# Designing a nanobody against putative nuclease p44

The target is putative nuclease p44 from Clostridia.

Target sequence: MREKVIEQKLRIEVKAKGGLALKFTSPGMAGVPDRIVLTSDGRVYFVELKAPGKHLSPRQVKISCLLEKLGHKVWVIDCLEKVEEFVDEIYSP

Starting nanobody, numbered sequentially rather than by an antibody scheme: QVQLVESGGGLVQVGGSLRLSCVVSGSPFSLADHGWYRQAPGKRREMVADITDIGIITYAGSVKGRFTISRDNAKKTSYLQMNNVKPEDTGVYYCRLQLSRDYWGQGTQVTVSS

A model of the two together, with the target as the first chain:
Amino acid sequence: MREKVIEQKLRIEVKAKGGLALKFTSPGMAGVPDRIVLTSDGRVYFVELKAPGKHLSPRQVKISCLLEKLGHKVWVIDCLEKVEEFVDEIYSP
Amino acid sequence: QVQLVESGGGLVQVGGSLRLSCVVSGSPFSLADHGWYRQAPGKRREMVADITDIGIITYAGSVKGRFTISRDNAKKTSYLQMNNVKPEDTGVYYCRLQLSRDYWGQGTQVTVSS
């Protein structure tokens, strides 16, 4: 299963809930999460997408640690089931 | 509903060992970060150990080298192995599950005696 299939499901399911899953880049900083998820009630989630069996690079691990220290969890999603669980979790009442 | 149930607390002698467990239900456990916190009488609740969903581990300086955090996603359980315990380790130990919000257990008492 390719990362593109996982990305597409994330984007579609977040959009169906009234949110946006946007590509996230930082030209001056390697290893930032792939995606930023925005909800209609003003919440923000950082998401790293991986093809199954792929792992975060050392730089991605370092940036995830930095974001965690700033109070921002990096959600690592590597399969379609985890997309569904993530969307259900962030939209649960 | 998300539920966290700590177990394994009790009385332990200085230099001894104790293993705490936190069983989680009603959540996507594998997506969560997990932690153990403790609170001694008259003190603030403090972080003891944290393990992210991808296995990144952080310890408080006071327990580093003595305590080990781990997780078992299949059993939806987080563990804190406490070795070479000291009197200052006495307190109520709480497990924390971090998802879109924080979930806390009710706590388990650990008392270190000489």
């Amino acid at each position: 299963m390719r990362e593109k299939v996982i990305e597409q499901k994330l984007r579609i399911e977040v959009k169906a809930k009234g949110g946006l899953a946007l590509k996230f880049t930082s030209p001056g900083m390697a290893g930032v999460p792939d995606r930023i998820v925005l909800t209609s009630d003003g919440r923000v989630y950082f998401v790293e997408l991986k093809a199954p069996g792929k792992h975060l690079s050392p730089r991605q691990v370092k940036i995830s640690c930095l974001l965690e220290k700033l109070g921002h969890k990096v959600w690592v999603i590597d399969c379609l089931e985890k997309v569904e669980e993530f969307v259900d979790e962030i939209y649960s009442p | 509903q998300v539920q966290l149930v700590e177990s394994g607390g009790g009385l332990v002698q200085v230099g001894g060992s104790l293993r705490l467990s936190c069983v989680v239900s009603g959540s996507p456990f594998s997506l969560a970060d997990h932690g153990w916190y403790r609170q001694a009488p008259g003190k603030r609740r403090e972080m003891v150990a944290d393990i992210t969903d991808i296995g990144i581990i952080t310890y408080a300086g006071s327990v580093k080298g003595r305590f080990t955090i781990s997780r078992d996603n299949a059993k939806k359980t987080s563990y804190l192995q406490m070795n070479n315990v000291k009197p200052e380790d006495t307190g109520v130990y709480y497990c924390r599950l971090q998802l879109s919000r924080d979930y806390w257990g009710q706590g388990t008492q650990v008392t270190v005696s000489s």

All structures and outcomes here are computed predictions, not experimental measurements.

## Candidate 1

Would ordering L99->M give me a better binder than I have now? No, it is predicted to be much worse. In the parent sequence (the best design so far), L99 in CDR3 rests against the target's strand residue W75 and helix residue E89. With methionine, the binder cannot be placed reliably. Both side chains are hydrophobic, so leucine's branched shape may be what matters.

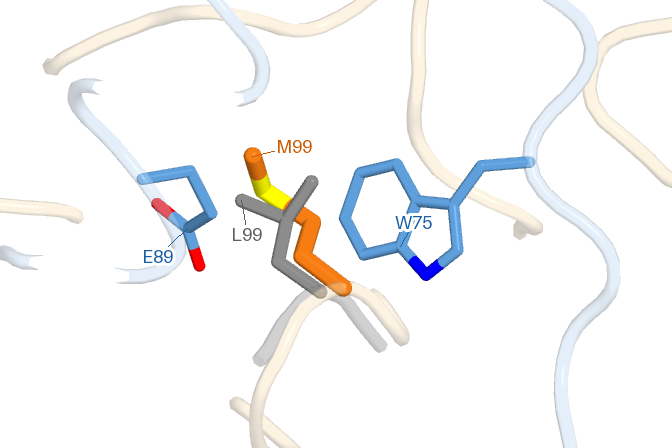
L99->M near the target's W75 and E89, with the old side chain gray, the new one orange and target residues blue. Only one of the repeated predictions is pictured each time, with dashes for its possible hydrogen bonds; the text follows the consensus of the predictions, so the two can differ.

## Candidate 2

Does the H34->V variant hold on to the target more tightly? Seemingly yes, in the model. Neither residue at this CDR1 position makes a lasting contact with the target, so the contacts do not explain the gain. Valine favors strands and might steady the base of the loop. The edit joins the parent sequence.

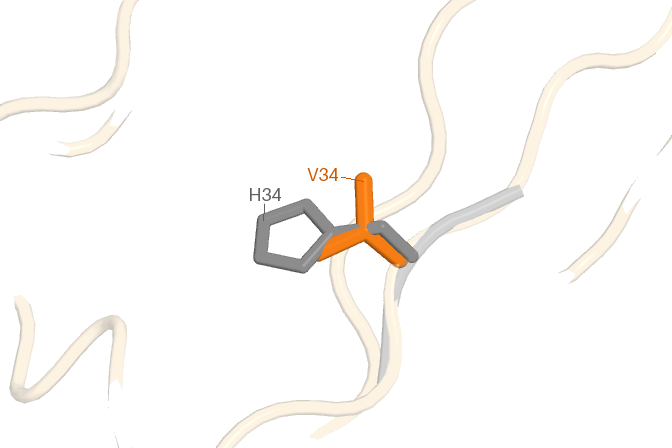
H34->V, with no target residue near enough to draw.

## Candidate 3

Would you keep the variant with S30->D, D53->E and Y103->S, or drop it? Drop it; predicted binding suffers badly. In the parent, S30 (CDR1) grazes the target's K82 and E85, D53 (CDR2) forms a salt bridge with its K73, and Y103 (CDR3) brushes its E89. The variant has no dependable binding position. An acid near E85 could be repelled, but no single edit can be blamed.

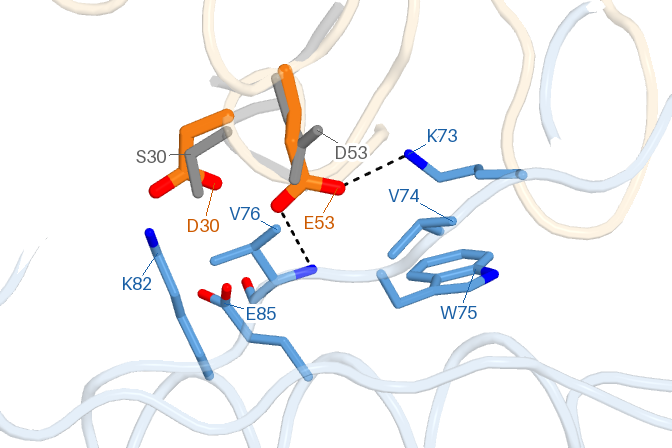
D53->E and S30->D with the target's K73, V74, W75, V76, K82 and E85.

## Candidate 4

Would ordering A32->D get me a better binder? No, a far worse one is expected. A32 in CDR1 lightly touches the target's K73, so an acid might seem a natural partner, yet no convincing complex forms in the model. Perhaps the space near the target's W75 suits a small, nonpolar side chain better than a charged one.

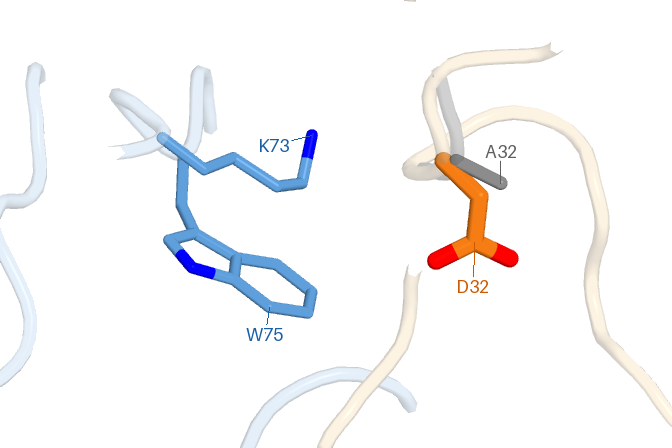
A32->D, laid onto the parent's pose, near the target's K73 and W75.

## Candidate 5

Does the I56->L variant grip the target more tightly? Seemingly not; its predicted grip stays similar. I56 in CDR2 lies against V61 and C65 on a target helix, while leucine keeps only V61. A similarly sized hydrophobic side chain appears sufficient, even without C65. The parent retains I56.

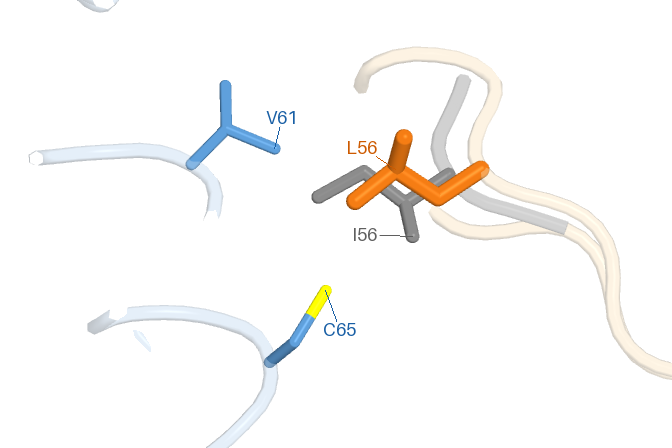
I56->L beside the target's V61 and C65.

## Candidate 6

Would you keep or drop the variant with D33->T and Y103->N? Either way; computed binding hardly shifts. D33 in CDR1 pairs with the target's K73 but also sits near its like-charged E68. Threonine only skims both, so losing the attraction and the repulsion may cancel out. Meanwhile, N103 gives up tyrosine's faint contact with the target's E89, and the binder's R101 gains a hydrogen bond to the target's S92 backbone. Neither edit is carried forward.

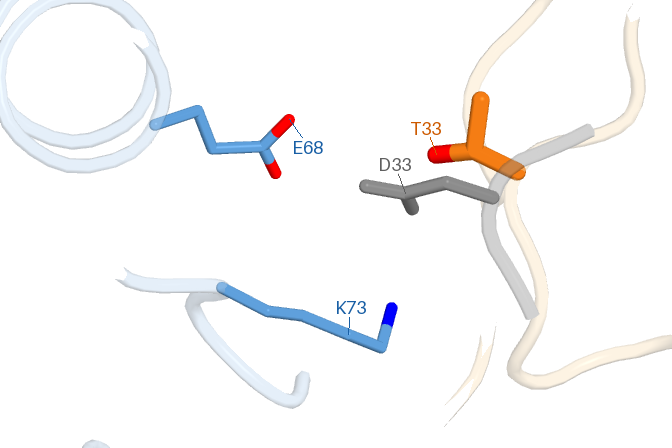
D33->T near the target's E68 and K73.

## Candidate 7

Would ordering D33->N with I57->T give me a better binder? Yes, a better binder is predicted. Asparagine gives up the salt bridge to the target's K73, but its amide donates a hydrogen bond to E68, turning a repulsive neighbor into a partner. Position 57 in CDR2 has no regular target contact before or after, and the binder's D53 gains a hydrogen bond to the target's V76 backbone. N33 is the more plausible cause, though it is not tested alone. Both edits enter the parent sequence.

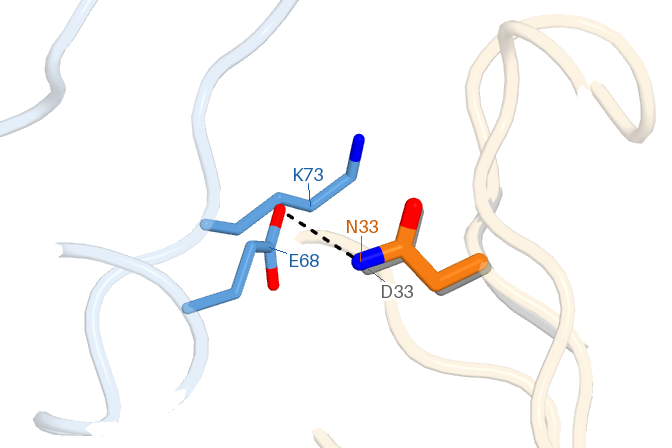
D33->N near the target's E68 and K73.

## Candidate 8

Does the variant with S30->E and R101->V hold on more tightly? Seemingly not; its modelled grip loosens sharply, leaving no trustworthy pose. Glutamate puts a negative charge where S30 grazes the target's K82 and E85. Valine in CDR3 lacks the long polar side chain with which R101 hydrogen bonds to the target's P93 backbone. Either change could be responsible.

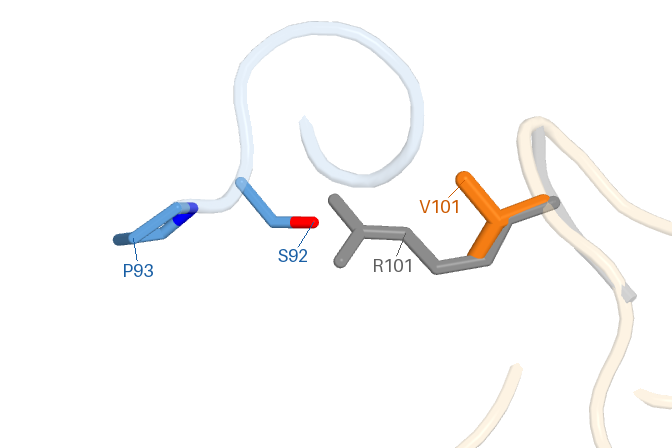
R101->V, laid onto the parent's pose, near the target's S92 and P93.

## Candidate 9

Would you keep the variant with P28->G, D53->S and Q98->T? Keep it; predicted binding improves. In CDR1, proline's packing against the target's E85 fades to a light touch with glycine. S53 loses aspartate's salt bridge to the target's K73 and hydrogen bond to V76, and merely brushes these and V74. Position 98 in CDR3 skims the target's K73 as before, while the binder's Y103 gains a hydrogen bond to E89.

The edited positions only lose or keep contacts, so the benefit may come from the loops settling differently. All three edits pass into the parent sequence, with none singled out.

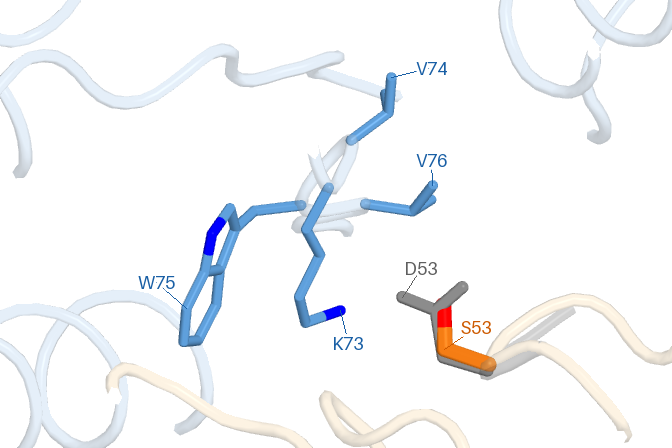
D53->S beside the target's K73, V74, W75 and V76.

## Candidate 10

Would ordering S53->H, I56->G and L99->F improve on my binder? No, the prediction is far worse, and the binder finds no clear position. Histidine adds bulk beside the target's K73, V74 and V76. Glycine removes the side chain covering its V61 and C65, and phenylalanine puts a rigid ring where leucine meets W75 and E89. Any of these could spoil the fit.

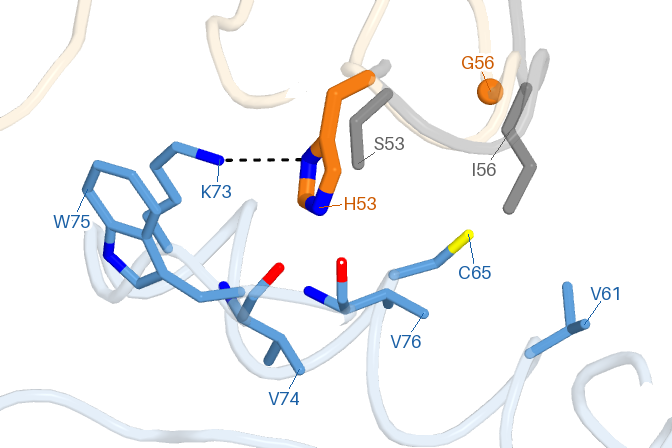
S53->H and I56->G with the target's V61, C65, K73, V74, W75 and V76.

## Candidate 11

Does the variant with I56->F, L99->H and R101->Y bind more tightly? Seemingly not; its predicted hold is much weaker, and its placement is uncertain. Rings replace both I56, on the target's V61 and C65, and L99, on its W75 and E89. R101, by now only brushing the target's E89 and P93, becomes aromatic too. Poor shape matching is plausible, but the effects cannot be separated.

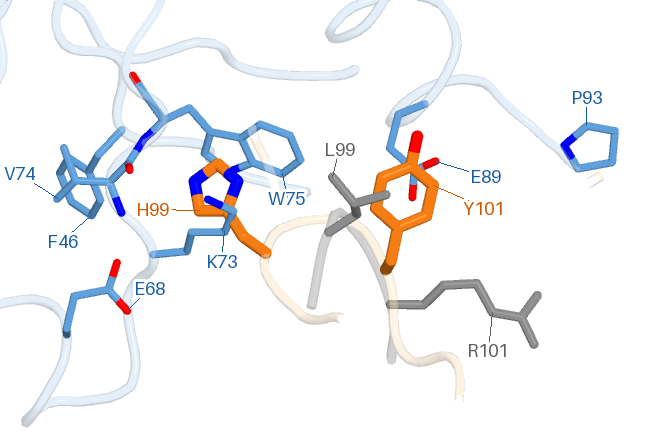
L99->H and R101->Y, laid onto the parent's pose, with target residues including K73, W75, E89 and P93.

## Candidate 12

Would you keep or drop the variant with S53->T, L99->M and Y103->F? Drop it; modelled binding falls steeply. T53 stays in light contact with the target's K73 and V76. M99 still meets the target's E89 but no longer packs against W75, and F103 lacks the hydroxyl that bonded to E89. The binder's S100 also loses its hydrogen bond to the E89 backbone. Methionine is a suspect, given its poor showing alone in candidate 1, though the other edits may contribute.

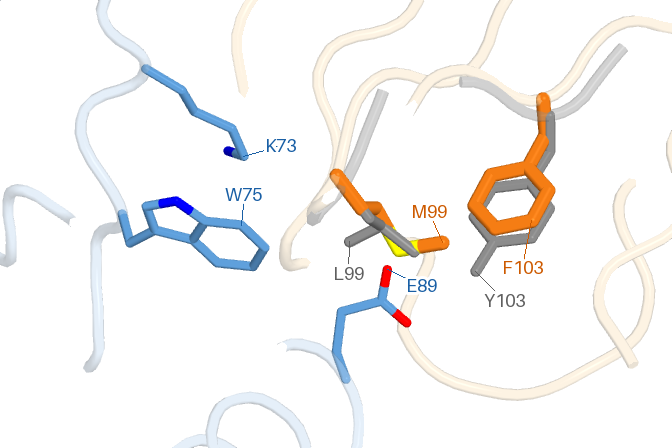
L99->M and Y103->F near the target's K73, W75 and E89.

## Candidate 13

Would ordering N33->A with I54->N give me a better binder? No, a much worse one is predicted. Alanine cannot hydrogen bond to the target's E68 and only grazes K73. In CDR2, I54 lies against the target's L56 and V76, whereas polar asparagine keeps just L56. The binder's I56 also slips off C65. Polar and hydrophobic contacts go together, so their shares of the loss are unknown.

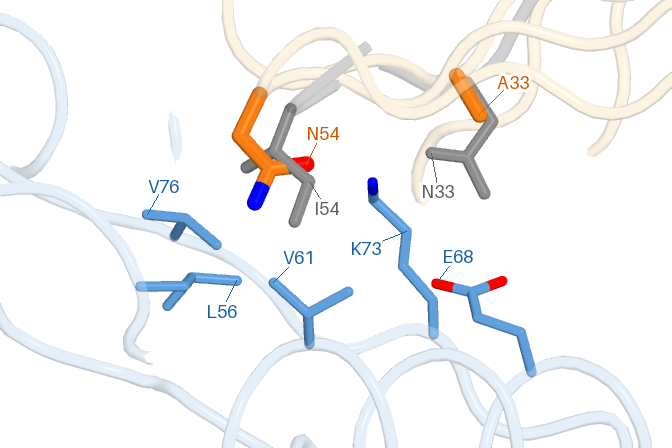
I54->N and N33->A with the target's L56, V61, E68, K73 and V76.

## Candidate 14

Does the variant with S30->E, L31->I and S100->D hold the target more firmly? Seemingly not; its computed grip is far looser, with no reliable arrangement. L31 in CDR1 nestles among the target's W75, K82, E85 and F86, and its backbone hydrogen bonds to K73. Isoleucine branches earlier and may fit poorly there. S100 in CDR3 hydrogen bonds to the target's E89 and packs against it and I90. D100 and E30 could be repelled by E89 and E85 respectively, so every edit is a possible cause.

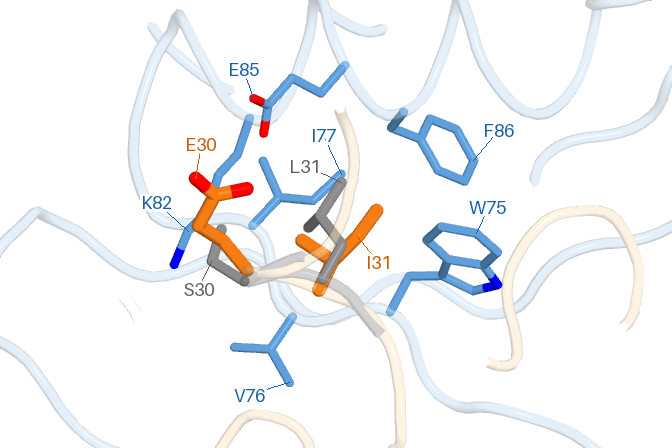
L31->I and S30->E, laid onto the parent's pose, with target residues including W75, K82, E85 and F86.

## Candidate 15

Would you keep the L99->Q variant? Drop it; predicted binding suffers greatly. Glutamine still lies against the target's E89 but loses leucine's packing on W75, just as methionine does in candidate 12. Together with candidate 1, this suggests that covering the tryptophan takes a compact, branched, hydrophobic side chain.

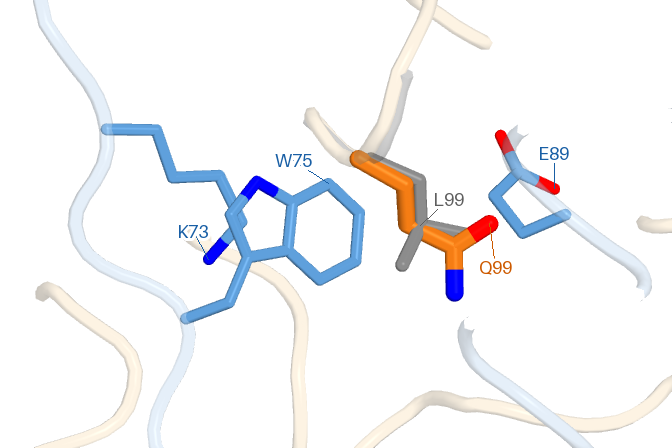
L99->Q near the target's K73, W75 and E89.

## Candidate 16

Would ordering S100->Y give me a stronger binder? No, it is expected to be far weaker. Tyrosine keeps the packing against the target's E89 and I90 and reaches Y45 as well, but the hydrogen bonds to E89 all disappear, including the one from the binder's backbone. The ring probably displaces the loop from where small serine lets it sit, and the extra packing does not compensate.

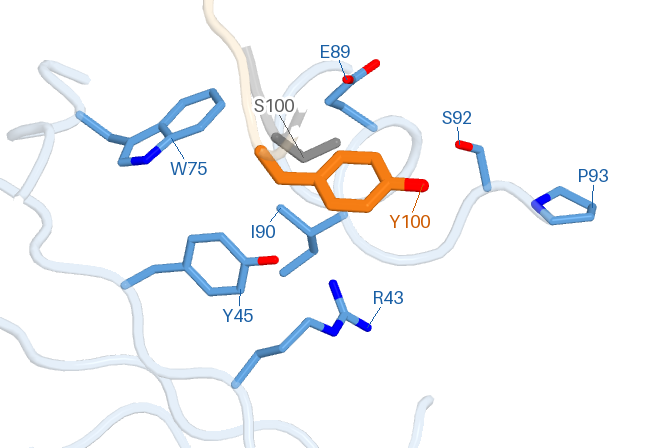
S100->Y among target residues including Y45, W75, E89 and I90.

## Candidate 17

Does the variant with S30->R, R101->S and Y103->N hold on more tightly? Seemingly not; its predicted grip weakens greatly, and no convincing pose emerges. Arginine could pair with the target's E85, but it is bulky and shares the charge of nearby K82. Serine shortens a side chain that brushed the target's E89 and P93, and asparagine may be too short for tyrosine's hydrogen bond to E89. The cause remains unresolved.

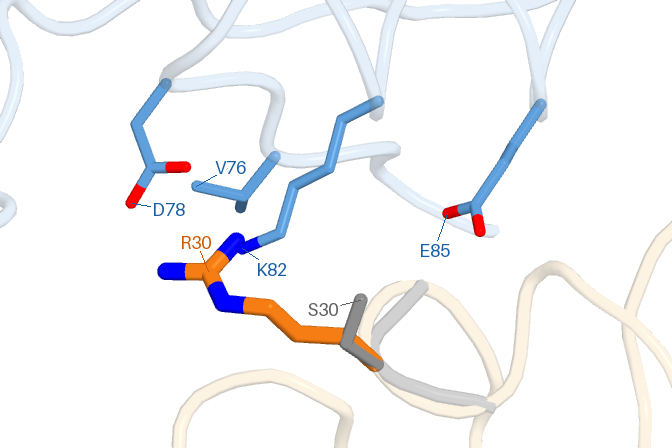
S30->R, laid onto the parent's pose, near the target's V76, D78, K82 and E85.

## The resulting design

The best design is candidate 9, which carries P28->G, D33->N, H34->V, D53->S, I57->T and Q98->T. It is predicted to bind far better than the starting nanobody, with a confidently modelled interface.

Final sequence: QVQLVESGGGLVQVGGSLRLSCVVSGSGFSLANVGWYRQAPGKRREMVADITSIGITTYAGSVKGRFTISRDNAKKTSYLQMNNVKPEDTGVYYCRLTLSRDYWGQGTQVTVSS

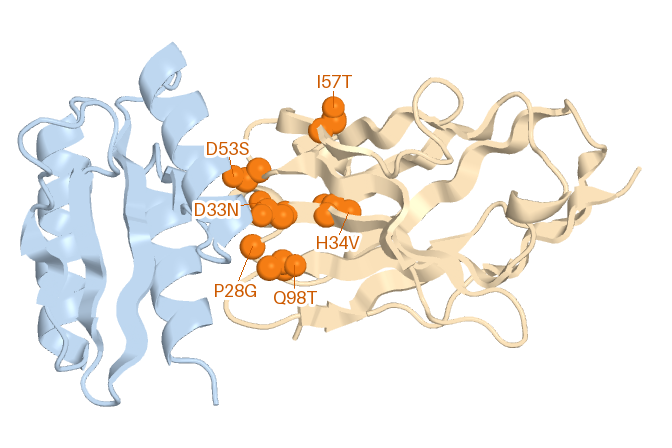
The final complex, with the target pale blue, the binder pale orange and side chains that differ from the start as orange spheres.

## What this target wants from a binder

The predictions favor hydrophobic cover for the target's W75, supplied by the binder's L31 and L99. Leucine at 99 has the firmest support, as methionine and glutamine each do much worse alone. In CDR2, the binder's I54 covers the target's L56 and V76, and I56 covers V61 and C65, with leucine an equal substitute at 56.

Around the target's glutamates, the predictions favor neutral hydrogen-bond donors: N33 for E68, and small S100 together with Y103 for E89. The binder's S27 adds packing against E85. Salt bridges to the target's K73 appear dispensable, and V34 helps without a steady target contact.

The predictions argue against replacing the binder's L99, putting a bulky ring at 100 or placing an acid at 32. Charged residues at 30, replacements of R101 and a polar residue at 54 also accompany large predicted losses, but only alongside other edits, so those warnings are less certain.